# Antibody replacements against nitrogen regulatory protein P-II

The target is nitrogen regulatory protein P-II from Spirochaetales, its residues written without a chain prefix: MKRMEIILNQSIEEDFSEACRLQSVGAHFTKIPSVQGNGFSGPKKGDGVWPQLNACFVIYCSDAECKKIAAIVNLLRKTYPKEGIACFVAPEDFNAV

The starting antibody Fv has heavy (HC) and light (LC) chains, each numbered sequentially: VH: DVQLQESGPSLVKPSQTLSLTCSVTGDSLKAFALSWIRKFPGNRLEYMGYVFSSPLKAYNPSLKSRISITRDTSKNQYYLDLNSVTTEDTATYYCANSQLDYWGQGTLVTVSA VL: DIVLTQSPATLSVTPGNSVSLSCRASQSIDNELHWYQQKSHESPRLLIKAASELESGIPSRFSGSGSGTDFTLSINSVETEDFGMYFCQQDLELNYTFGGGTKLEIK

The two are predicted to dock like this:
């Protein structure tokens, strides 16, 4: 079991969601919309100076599903090379209660 | 339900571009990713690629210099262009959804002088 | 690329007998292996998805098993309508690949 955290500009959120749905992956996710951040492409604060925001997807998935979702993220990075798209993968500890 | 139908020329000369259309009917107003697959003489299947939305496409690396897959959402049509064909591109060409559970009938394209 | 190797290339069987078809992946694909049937002059038809999930409308004499690198399609009590080509396919990676196929023919 893996936990994935994907952070991307809200403007490409729909591309990510559509690709996941059409590949039958990432159906069980938590989305944290309208998050602020500061990355290599500059701040995203949703204000008059820095109007853009990020979204964060948290997805718990199998190893196979994780590979599929990571491939979608890599496709998005190739499509939008100026965007800072973050993708973090952690193993889930099943001993925790 | 979704129905898929390939159309285009059955004969193409070497060095030309092979162009095919896939027409989608049924549940066509929903987002739909479309794949192209070909079957060579001798029953070998090759996945060619697919298109999600306009900027998101994935192509078989062996074809990526010659292939283009596009869509026209107003017509519910998807297009395959394969440039610089040779006789080795002779195959039956299928369109299918991205999950490969809905397939068209297939169309035989022969590449010969 | 993930290479799928199907064996045997041809399998002759008398109707009523059972058979097993093999597909081996060059690397682990977990359960992301799917089975298709293609009869002469027809389009491929999905039989089994995710190694073992029987597709709606497929007869229960078909079953799939395996995970990782070794997968099996089984047909219990083959019927005359089952003769044709069988392909495995992986979608773990976006560059989907197919096996070379197994021809199931009457003995």
């Amino acid at each position: 079991m893996k936990r994935m955290e994907i952070i991307l500009n809200q403007s490409i959120e729909e591309d990510f969601s559509e690709a996941c749905r059409l590949q039958s992956v990432g159906a069980h996710f938590t989305k944290i919309p309208s998050v602020q951040g500061n990355g290599f492409s500059g701040p995203k604060k949703g204000d008059g100076v820095w109007p853009q925001l990020n979204a964060c997807f948290v997805i718990y998935c199998s190893d196979a599903e994780c590979k599929k979702i990571a491939a979608i993220v890599n496709l998005l990075r190739k499509t939008y090379p100026k965007e800072g798209i973050a993708c973090f993968v952690a193993p889930e500890d099943f001993n925790a209660v | 339900d979704v129905q898929l139908q390939e159309s285009g020329p059955s004969l193409v000369k070497p060095s030309q571009t092979l162009s095919l259309t896939c027409s989608v009917t049924g549940d066509s107003l929903k987002a739909f990713a479309l794949s192209w697959i070909r079957k060579f003489p001798g029953n070998r299947l090759e996945y060619m690629g697919y298109v999600f939305s306009s900027p998101l496409k994935a192509y078989n690396p062996s074809l990526k210099s010659r292939i283009s897959i596009t869509r026209d959402t107003s017509k519910n049509q998807y297009y395959l262009d394969l440039n610089s064909v040779t006789t080795e591109d002779t195959a039956t060409y299928y369109c299918a959804n991205s999950q490969l559970d809905y397939w068209g009938q297939g169309t035989l394209v022969t590449v010969s002088a | 690329d993930i290479v799928l190797t199907q064996s045997p290339a041809t399998l002759s069987v008398t109707p009523g007998n059972s058979v097993s078809l093999s597909c081996r992946a060059s690397q682990s694909i977990d359960n992301e292996l799917h089975w298709y049937q293609q009869k002469s002059h027809e389009s491929p038809r999905l039989l089994i998805k995710a190694a073992s999930e029987l597709e709606s409308g497929i007869p229960s004499r078909f079953s799939g098993s395996g995970s990782g690198t070794d997968f099996t399609l089984s047909i219990n009590s083959v019927e005359t309508e089952d003769f044709g080509m069988y392909f495995c396919q992986q979608d773990l990676e976006l560059n989907y690949t197919f096996g070379g196929g197994t021809k199931l023919e009457i003995k």

All structures and binding effects here are predicted by computation, not measured.

1. Is the HC A31M/HC F52L/LC L92A variant predicted to bind more strongly or more weakly than the start? Far more weakly. In the starting design, HC A31 rests against E18, HC F52 against A19 and Q23, and LC L92 against A64 and K67. The variant has no reliable pose, but shrinking two hydrophobic side chains may cost packing.

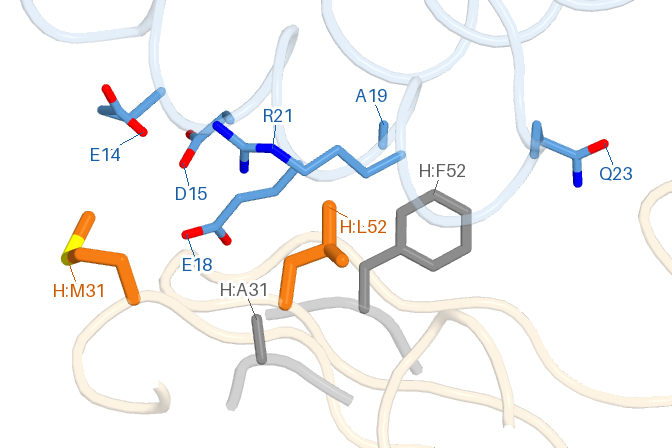
HC F52L and HC A31M near target E18, A19 and Q23, with old side chains gray, new ones orange and target residues blue. The close-ups each come from a single predicted structure, whose polar contacts are dashed; the text follows the consensus of the predictions, so the two can differ.

2. Does HC S53T/LC L92V/LC L94Y lose predicted affinity? Yes, affinity is lost. HC S53 only grazes E18 beforehand, while the two LC leucines cover A64, K67 and A71. Shorter valine and bulkier tyrosine may fit that helix poorly, though the new contacts are uncertain.

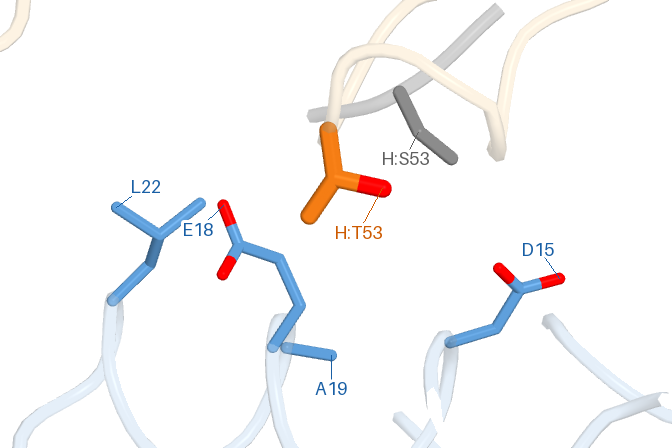
HC S53T beside target D15, E18, A19 and L22.

3. Suppose HC K57R/LC D30G were present. Would the modelled binder become poorer? Yes, poorer. HC K57 scarcely reaches L75, and LC D30 lies against A64. Glycine removes a side chain and may loosen CDR-L1, but no dependable pose confirms this.

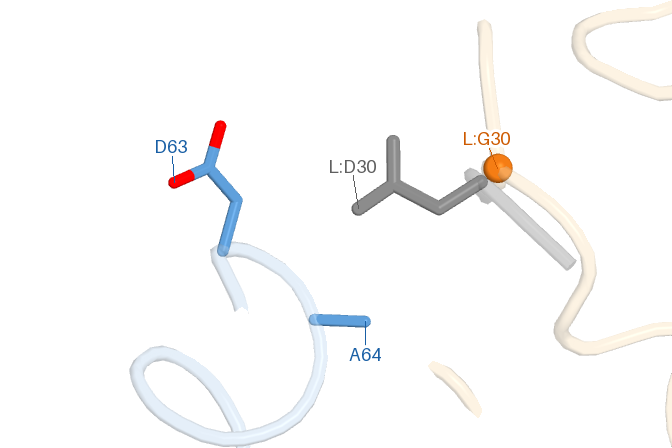
LC D30G beside target D63 and A64.

4. Could you tell me whether HC K57P/LC D91S improves predicted affinity? No, it drops sharply. Serine cannot retain the salt bridge from LC D91 to K68, and proline could distort CDR-H2 near L75. The variant cannot be placed confidently, and either replacement might be responsible.

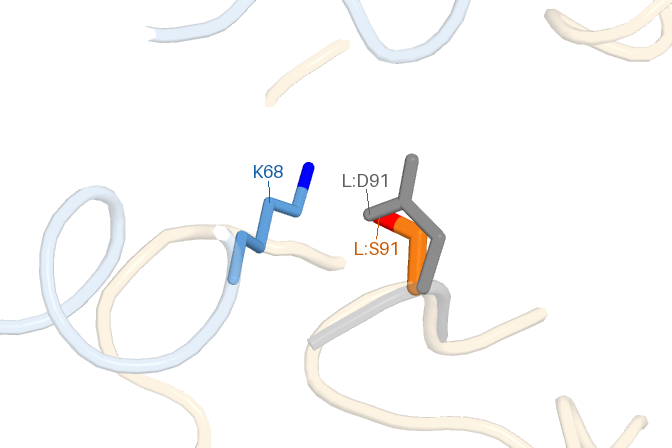
LC D91S near target K68, with the variant laid onto the earlier design's pose.

5. Should I prioritize HC F52M/HC P55N? No, predicted binding falls. The phenylalanine ring against A19 and Q23 becomes a flexible chain, and the proline against T79 becomes polar. CDR-H2 may lose shape and packing, although its new position is unresolved.

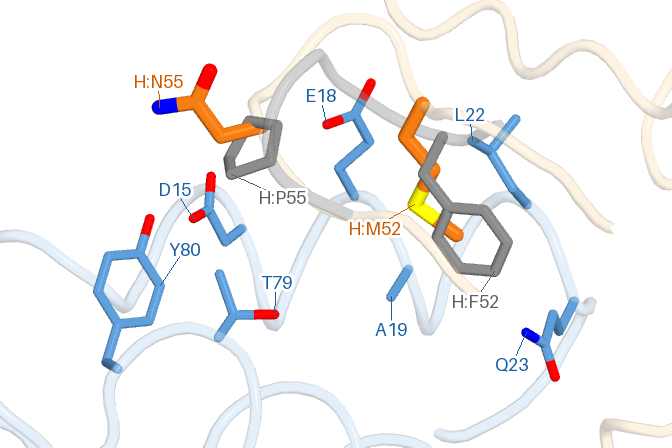
HC F52M and HC P55N near target A19, Q23 and T79.

6. Pick the word for the modelled binding of HC F52L/HC P55M/LC L94I: stronger or weaker? Weaker. The residues meeting A19, Q23, T79 and A71 all stay hydrophobic, yet no trustworthy pose emerges. Shape may therefore matter as well. The start remains the running best.

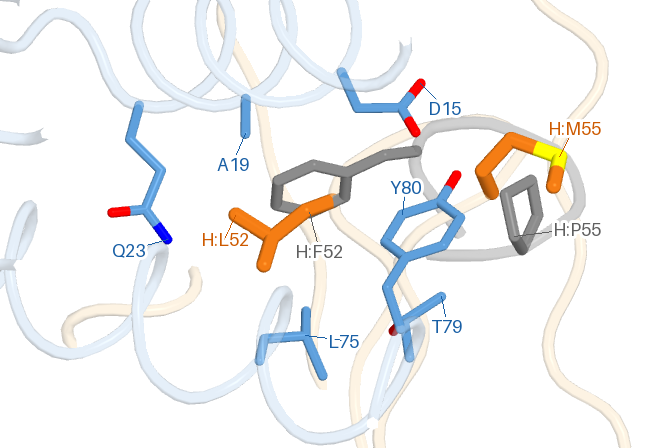
HC F52L and HC P55M near target A19, Q23 and T79.

7. Does HC Q99K/LC D30E/LC Y96N lose predicted affinity? No, it gains, becoming the running best. HC K99 keeps the hydrogen bond to S24. The longer LC E30 still lies against A64 and adds a hydrogen bond to its backbone, while HC S54 settles against D15. These additions may outweigh placing LC E30 near the like-charged D63 and losing the hydrogen bond from LC Y96 to Q23.

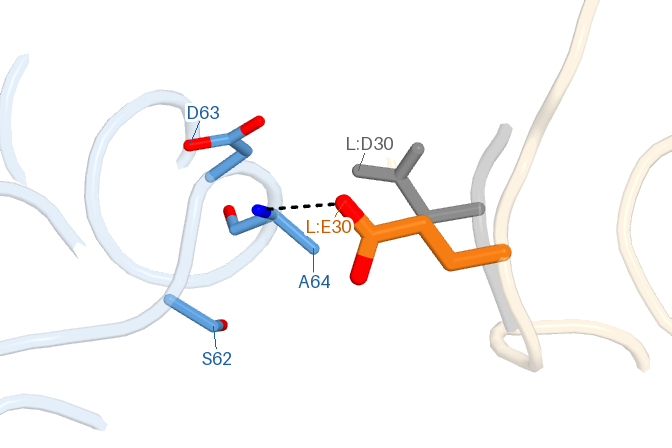
LC D30E beside target S62, D63 and A64.

8. Suppose HC Y50W/LC E30Y/LC N96R were added. Would the modelled binder become poorer? No, better, and all three are carried forward. HC W50 presses against Q23, which the tyrosine by now only brushes, and LC R96 restores a hydrogen bond there. LC Y30 gives up the backbone bond but covers D63 and A64, presumably relieving charge repulsion. The gain comes although HC F52 leaves Q23 and LC E93 loses a salt bridge to K67.

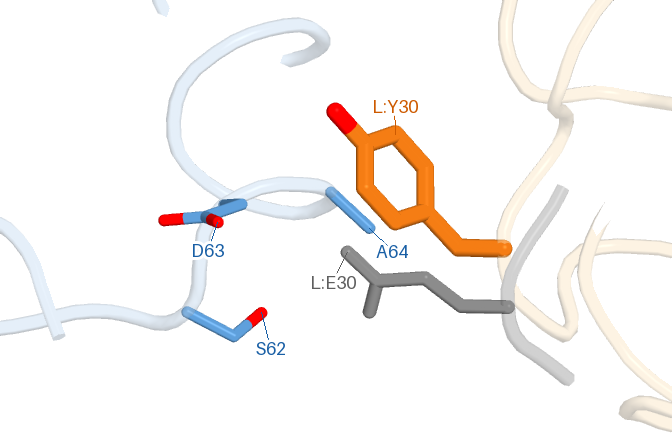
LC E30Y beside target S62, D63 and A64.

9. Can you say whether HC A31N/HC S98L/LC L92F improves predicted affinity? No, it drops. HC N31 newly reaches E18 and R21, LC F92 extends to K68, and LC Y30 hydrogen-bonds to K67. However, HC L98 trades a hydrogen bond to the L22 backbone for packing, and the LC D91 salt bridge to K68 disappears. Added contact need not mean better fit.

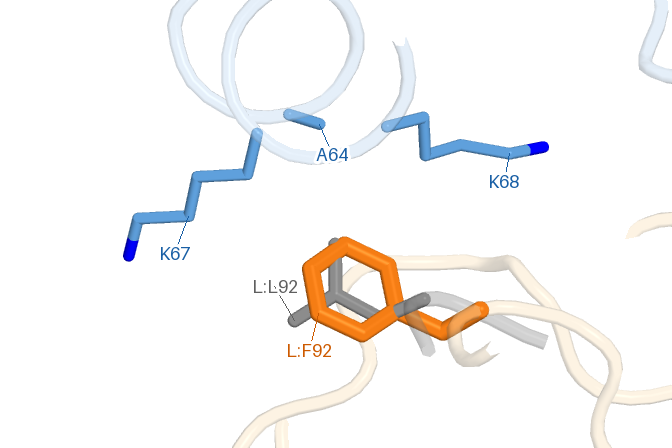
LC L92F beside target A64, K67 and K68.

10. Should I prioritize HC L56P/LC Y30F/LC R96V? No, predicted binding falls. HC P56 touches D15 and T79 but abandons L75 and L76, a plausible loss of hydrophobic burial. LC F30 keeps D63 and A64 and adds K67, while LC V96 cannot hydrogen-bond to Q23.

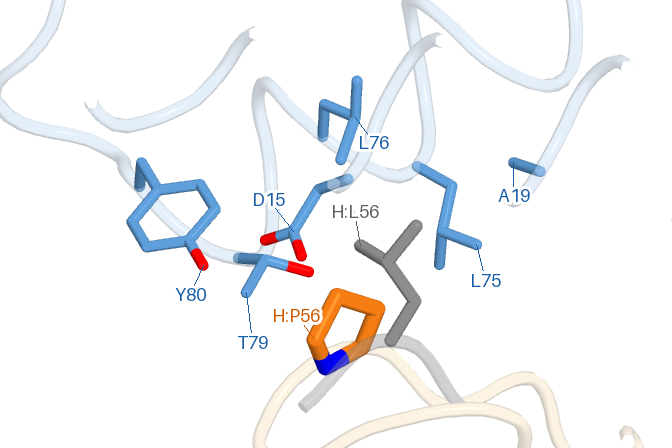
HC L56P near target D15, L75, L76 and T79.

11. Is the modelled binding of HC K99H/LC E32I/LC R96K stronger or weaker? Neither; it is about equal, so the running best stands. LC I32 keeps A64 but forfeits the K68 salt bridge, and LC K96 hardly reaches Q23. Possibly in compensation, HC H99 hydrogen-bonds to the L22 backbone as well as S24, and the HC A31 backbone bonds to R21.

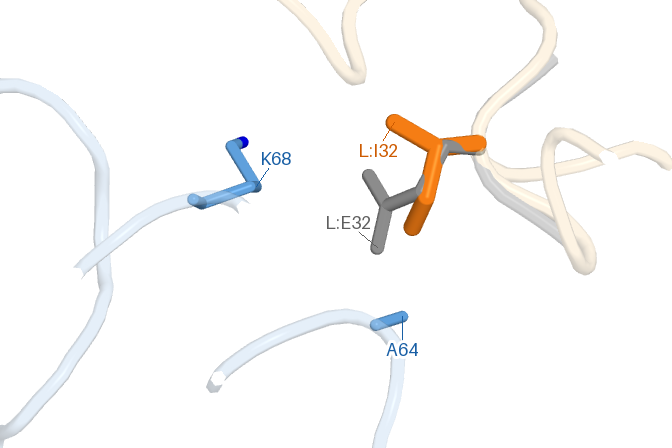
LC E32I beside target A64 and K68.

12. Does HC A58V/LC D91S lose predicted affinity? No, it gains, and this becomes the running best. HC V58 reaches the hydrophobic L75, where alanine makes no lasting contact, and LC L94 now meets Q23. LC S91 surrenders the K68 salt bridge, and HC S98 loses its bond to the L22 backbone. Both bonds appear dispensable here, which casts suspicion on HC K57P in candidate 4, though the backgrounds differ.

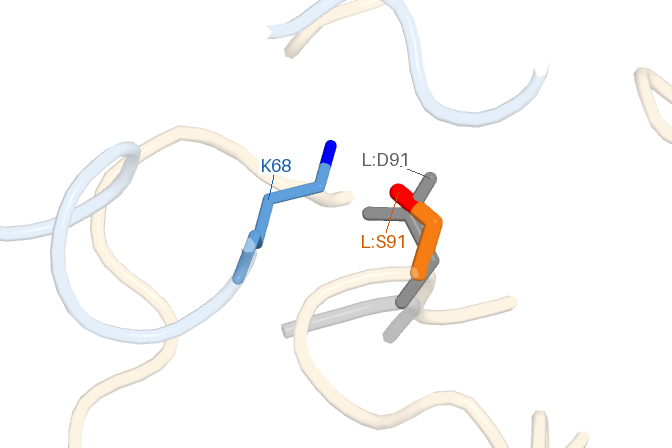
LC D91S beside target K68.

13. Suppose HC S54G/HC L56Y/LC L94T were present. Would the modelled binder become poorer? Yes, much poorer, with no credible pose. Beforehand, HC S54 meets D15, HC L56 covers L75, L76 and T79, and LC L94 spans Q23, A71 and L75. Exchanging both leucines for differently shaped, more polar residues probably disturbs packing around L75.

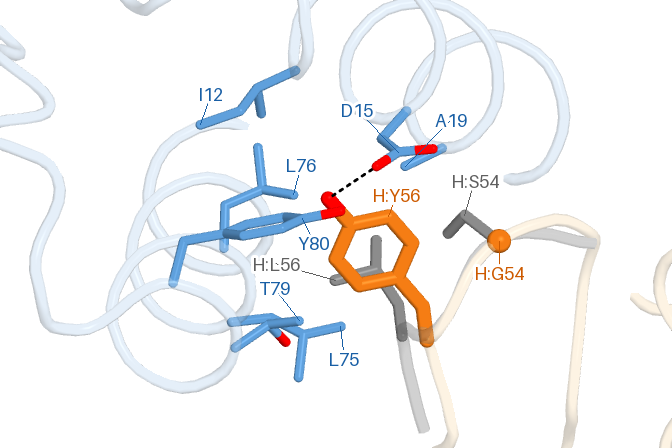
HC L56Y and HC S54G near target D15, L75, L76 and T79.

14. Could you tell me whether HC S54D/HC P55V/LC R96P improves predicted affinity? No, it holds about steady, and the replacements are not kept. HC D54 loses contact with the likewise acidic D15. LC P96 and HC W50 lose their hold on Q23, HC F52 on L75, and HC S53 on E18. Possibly offsetting this, HC V55 sits more firmly on T79, LC L94 reaches I72, and the HC A31 backbone bonds to R21.

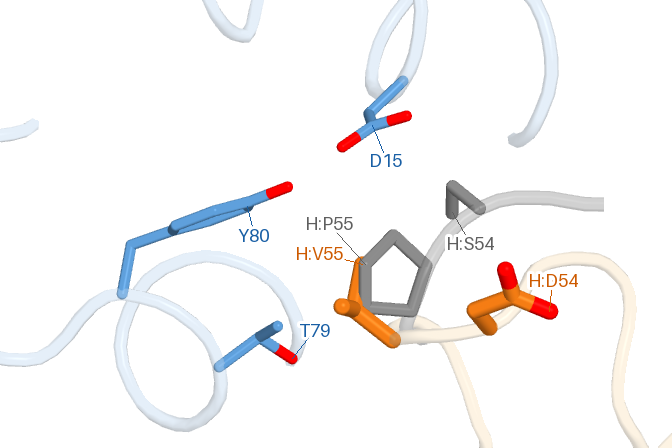
HC P55V and HC S54D near target D15, T79 and Y80.

15. Should I prioritize HC F52Y/HC K57W/LC Y30L? No, predicted binding falls steeply. HC Y52 keeps A19 and L22 but loses L75, while the bulky HC W57 merely skims L75 and K78. LC L30 keeps D63 and A64 but no longer reaches K67. HC W50 and HC S54 also lose packing, suggesting a broadly loosened interface.

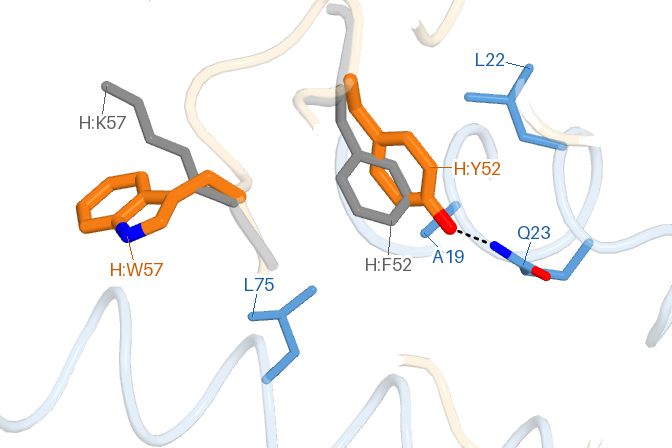
HC F52Y and HC K57W near target A19, L22, Q23 and L75.

16. Pick the word for the modelled binding of HC S54D/LC Y30R/LC S91T: stronger or weaker? Much weaker, and the pose is uncertain. Arginine replaces the ring covering D63, A64 and K67, perhaps bringing positive charge too near K67. Threonine adds bulk where serine grazes Q23 and K68. HC S54D, beside D15, is tolerated in candidate 14, so the LC replacements are likelier causes.

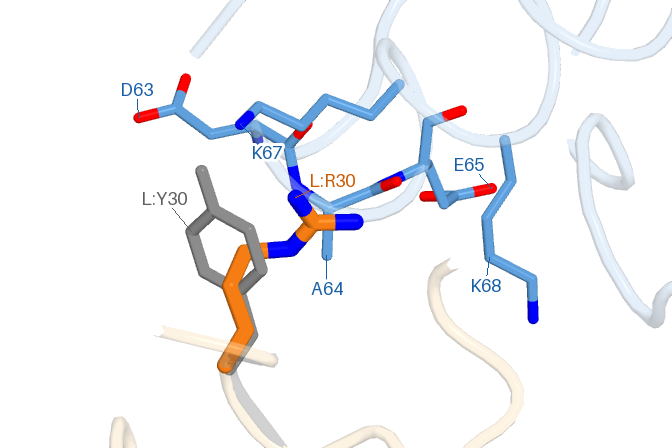
LC Y30R near target D63, A64 and K67, with the variant laid onto the earlier design's pose.

17. Does HC A31N/LC N31T lose predicted affinity? No, it is roughly preserved, and the running best stays. HC position 31 only brushes E18, R21 and L22 with either side chain, and LC position 31 makes no stable contact before or after. Both appear peripheral.

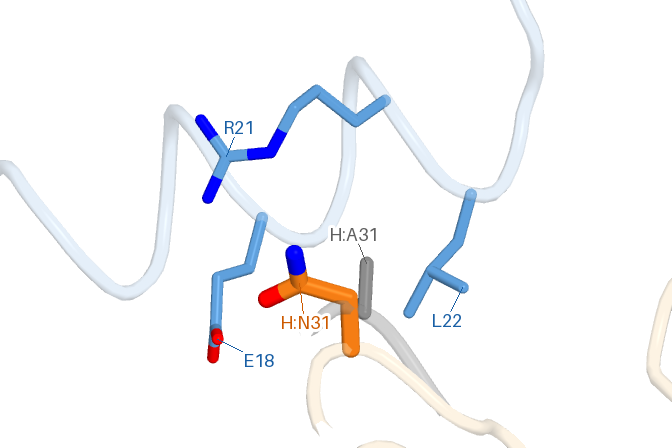
HC A31N beside target E18, R21 and L22.

The overall best is candidate 12, carrying HC Y50W/HC A58V/HC Q99K/LC D30Y/LC D91S/LC Y96R. It is predicted to bind far better than the start, with moderate confidence in its interface: VH: DVQLQESGPSLVKPSQTLSLTCSVTGDSLKAFALSWIRKFPGNRLEYMGWVFSSPLKVYNPSLKSRISITRDTSKNQYYLDLNSVTTEDTATYYCANSKLDYWGQGTLVTVSA VL: DIVLTQSPATLSVTPGNSVSLSCRASQSIYNELHWYQQKSHESPRLLIKAASELESGIPSRFSGSGSGTDFTLSINSVETEDFGMYFCQQSLELNRTFGGGTKLEIK

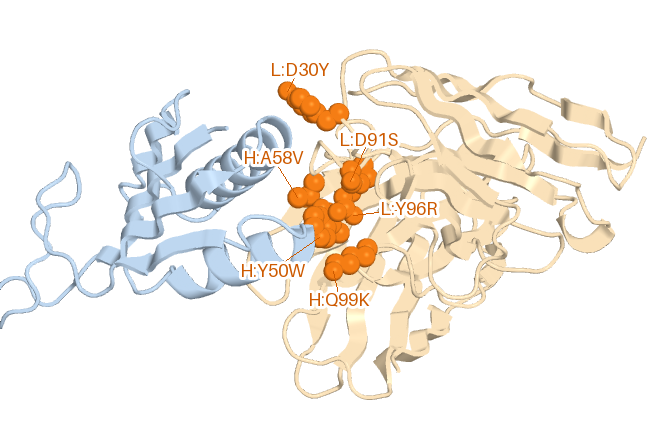
The final complex, with the target pale blue, the binder pale orange and side chains differing from the start as orange spheres.

The predictions favor closely fitted hydrophobic side chains over the target's helices, though every replacement comes in a group and individual credit is inferred. HC F52, HC L56, HC V58 and LC L94 converge on L75, with HC F52 also covering A19 and L22. HC W50 lies against Q23, and an aromatic ring at LC 30 covers D63, A64 and K67, with LC L92 alongside.

The favored polar partners are HC S53 for E18, a hydrogen-bond donor at HC 99 for S24, LC R96 for Q23 and LC E32 for K68. The last two can be lost when other contacts shift, and small, neutral LC S91 is accommodated without a second salt bridge to K68.

The predictions argue against replacing HC F52, HC L56, HC K57, LC L92 or LC L94, or exchanging LC Y30 once it is in place, since every candidate that does so fares worse.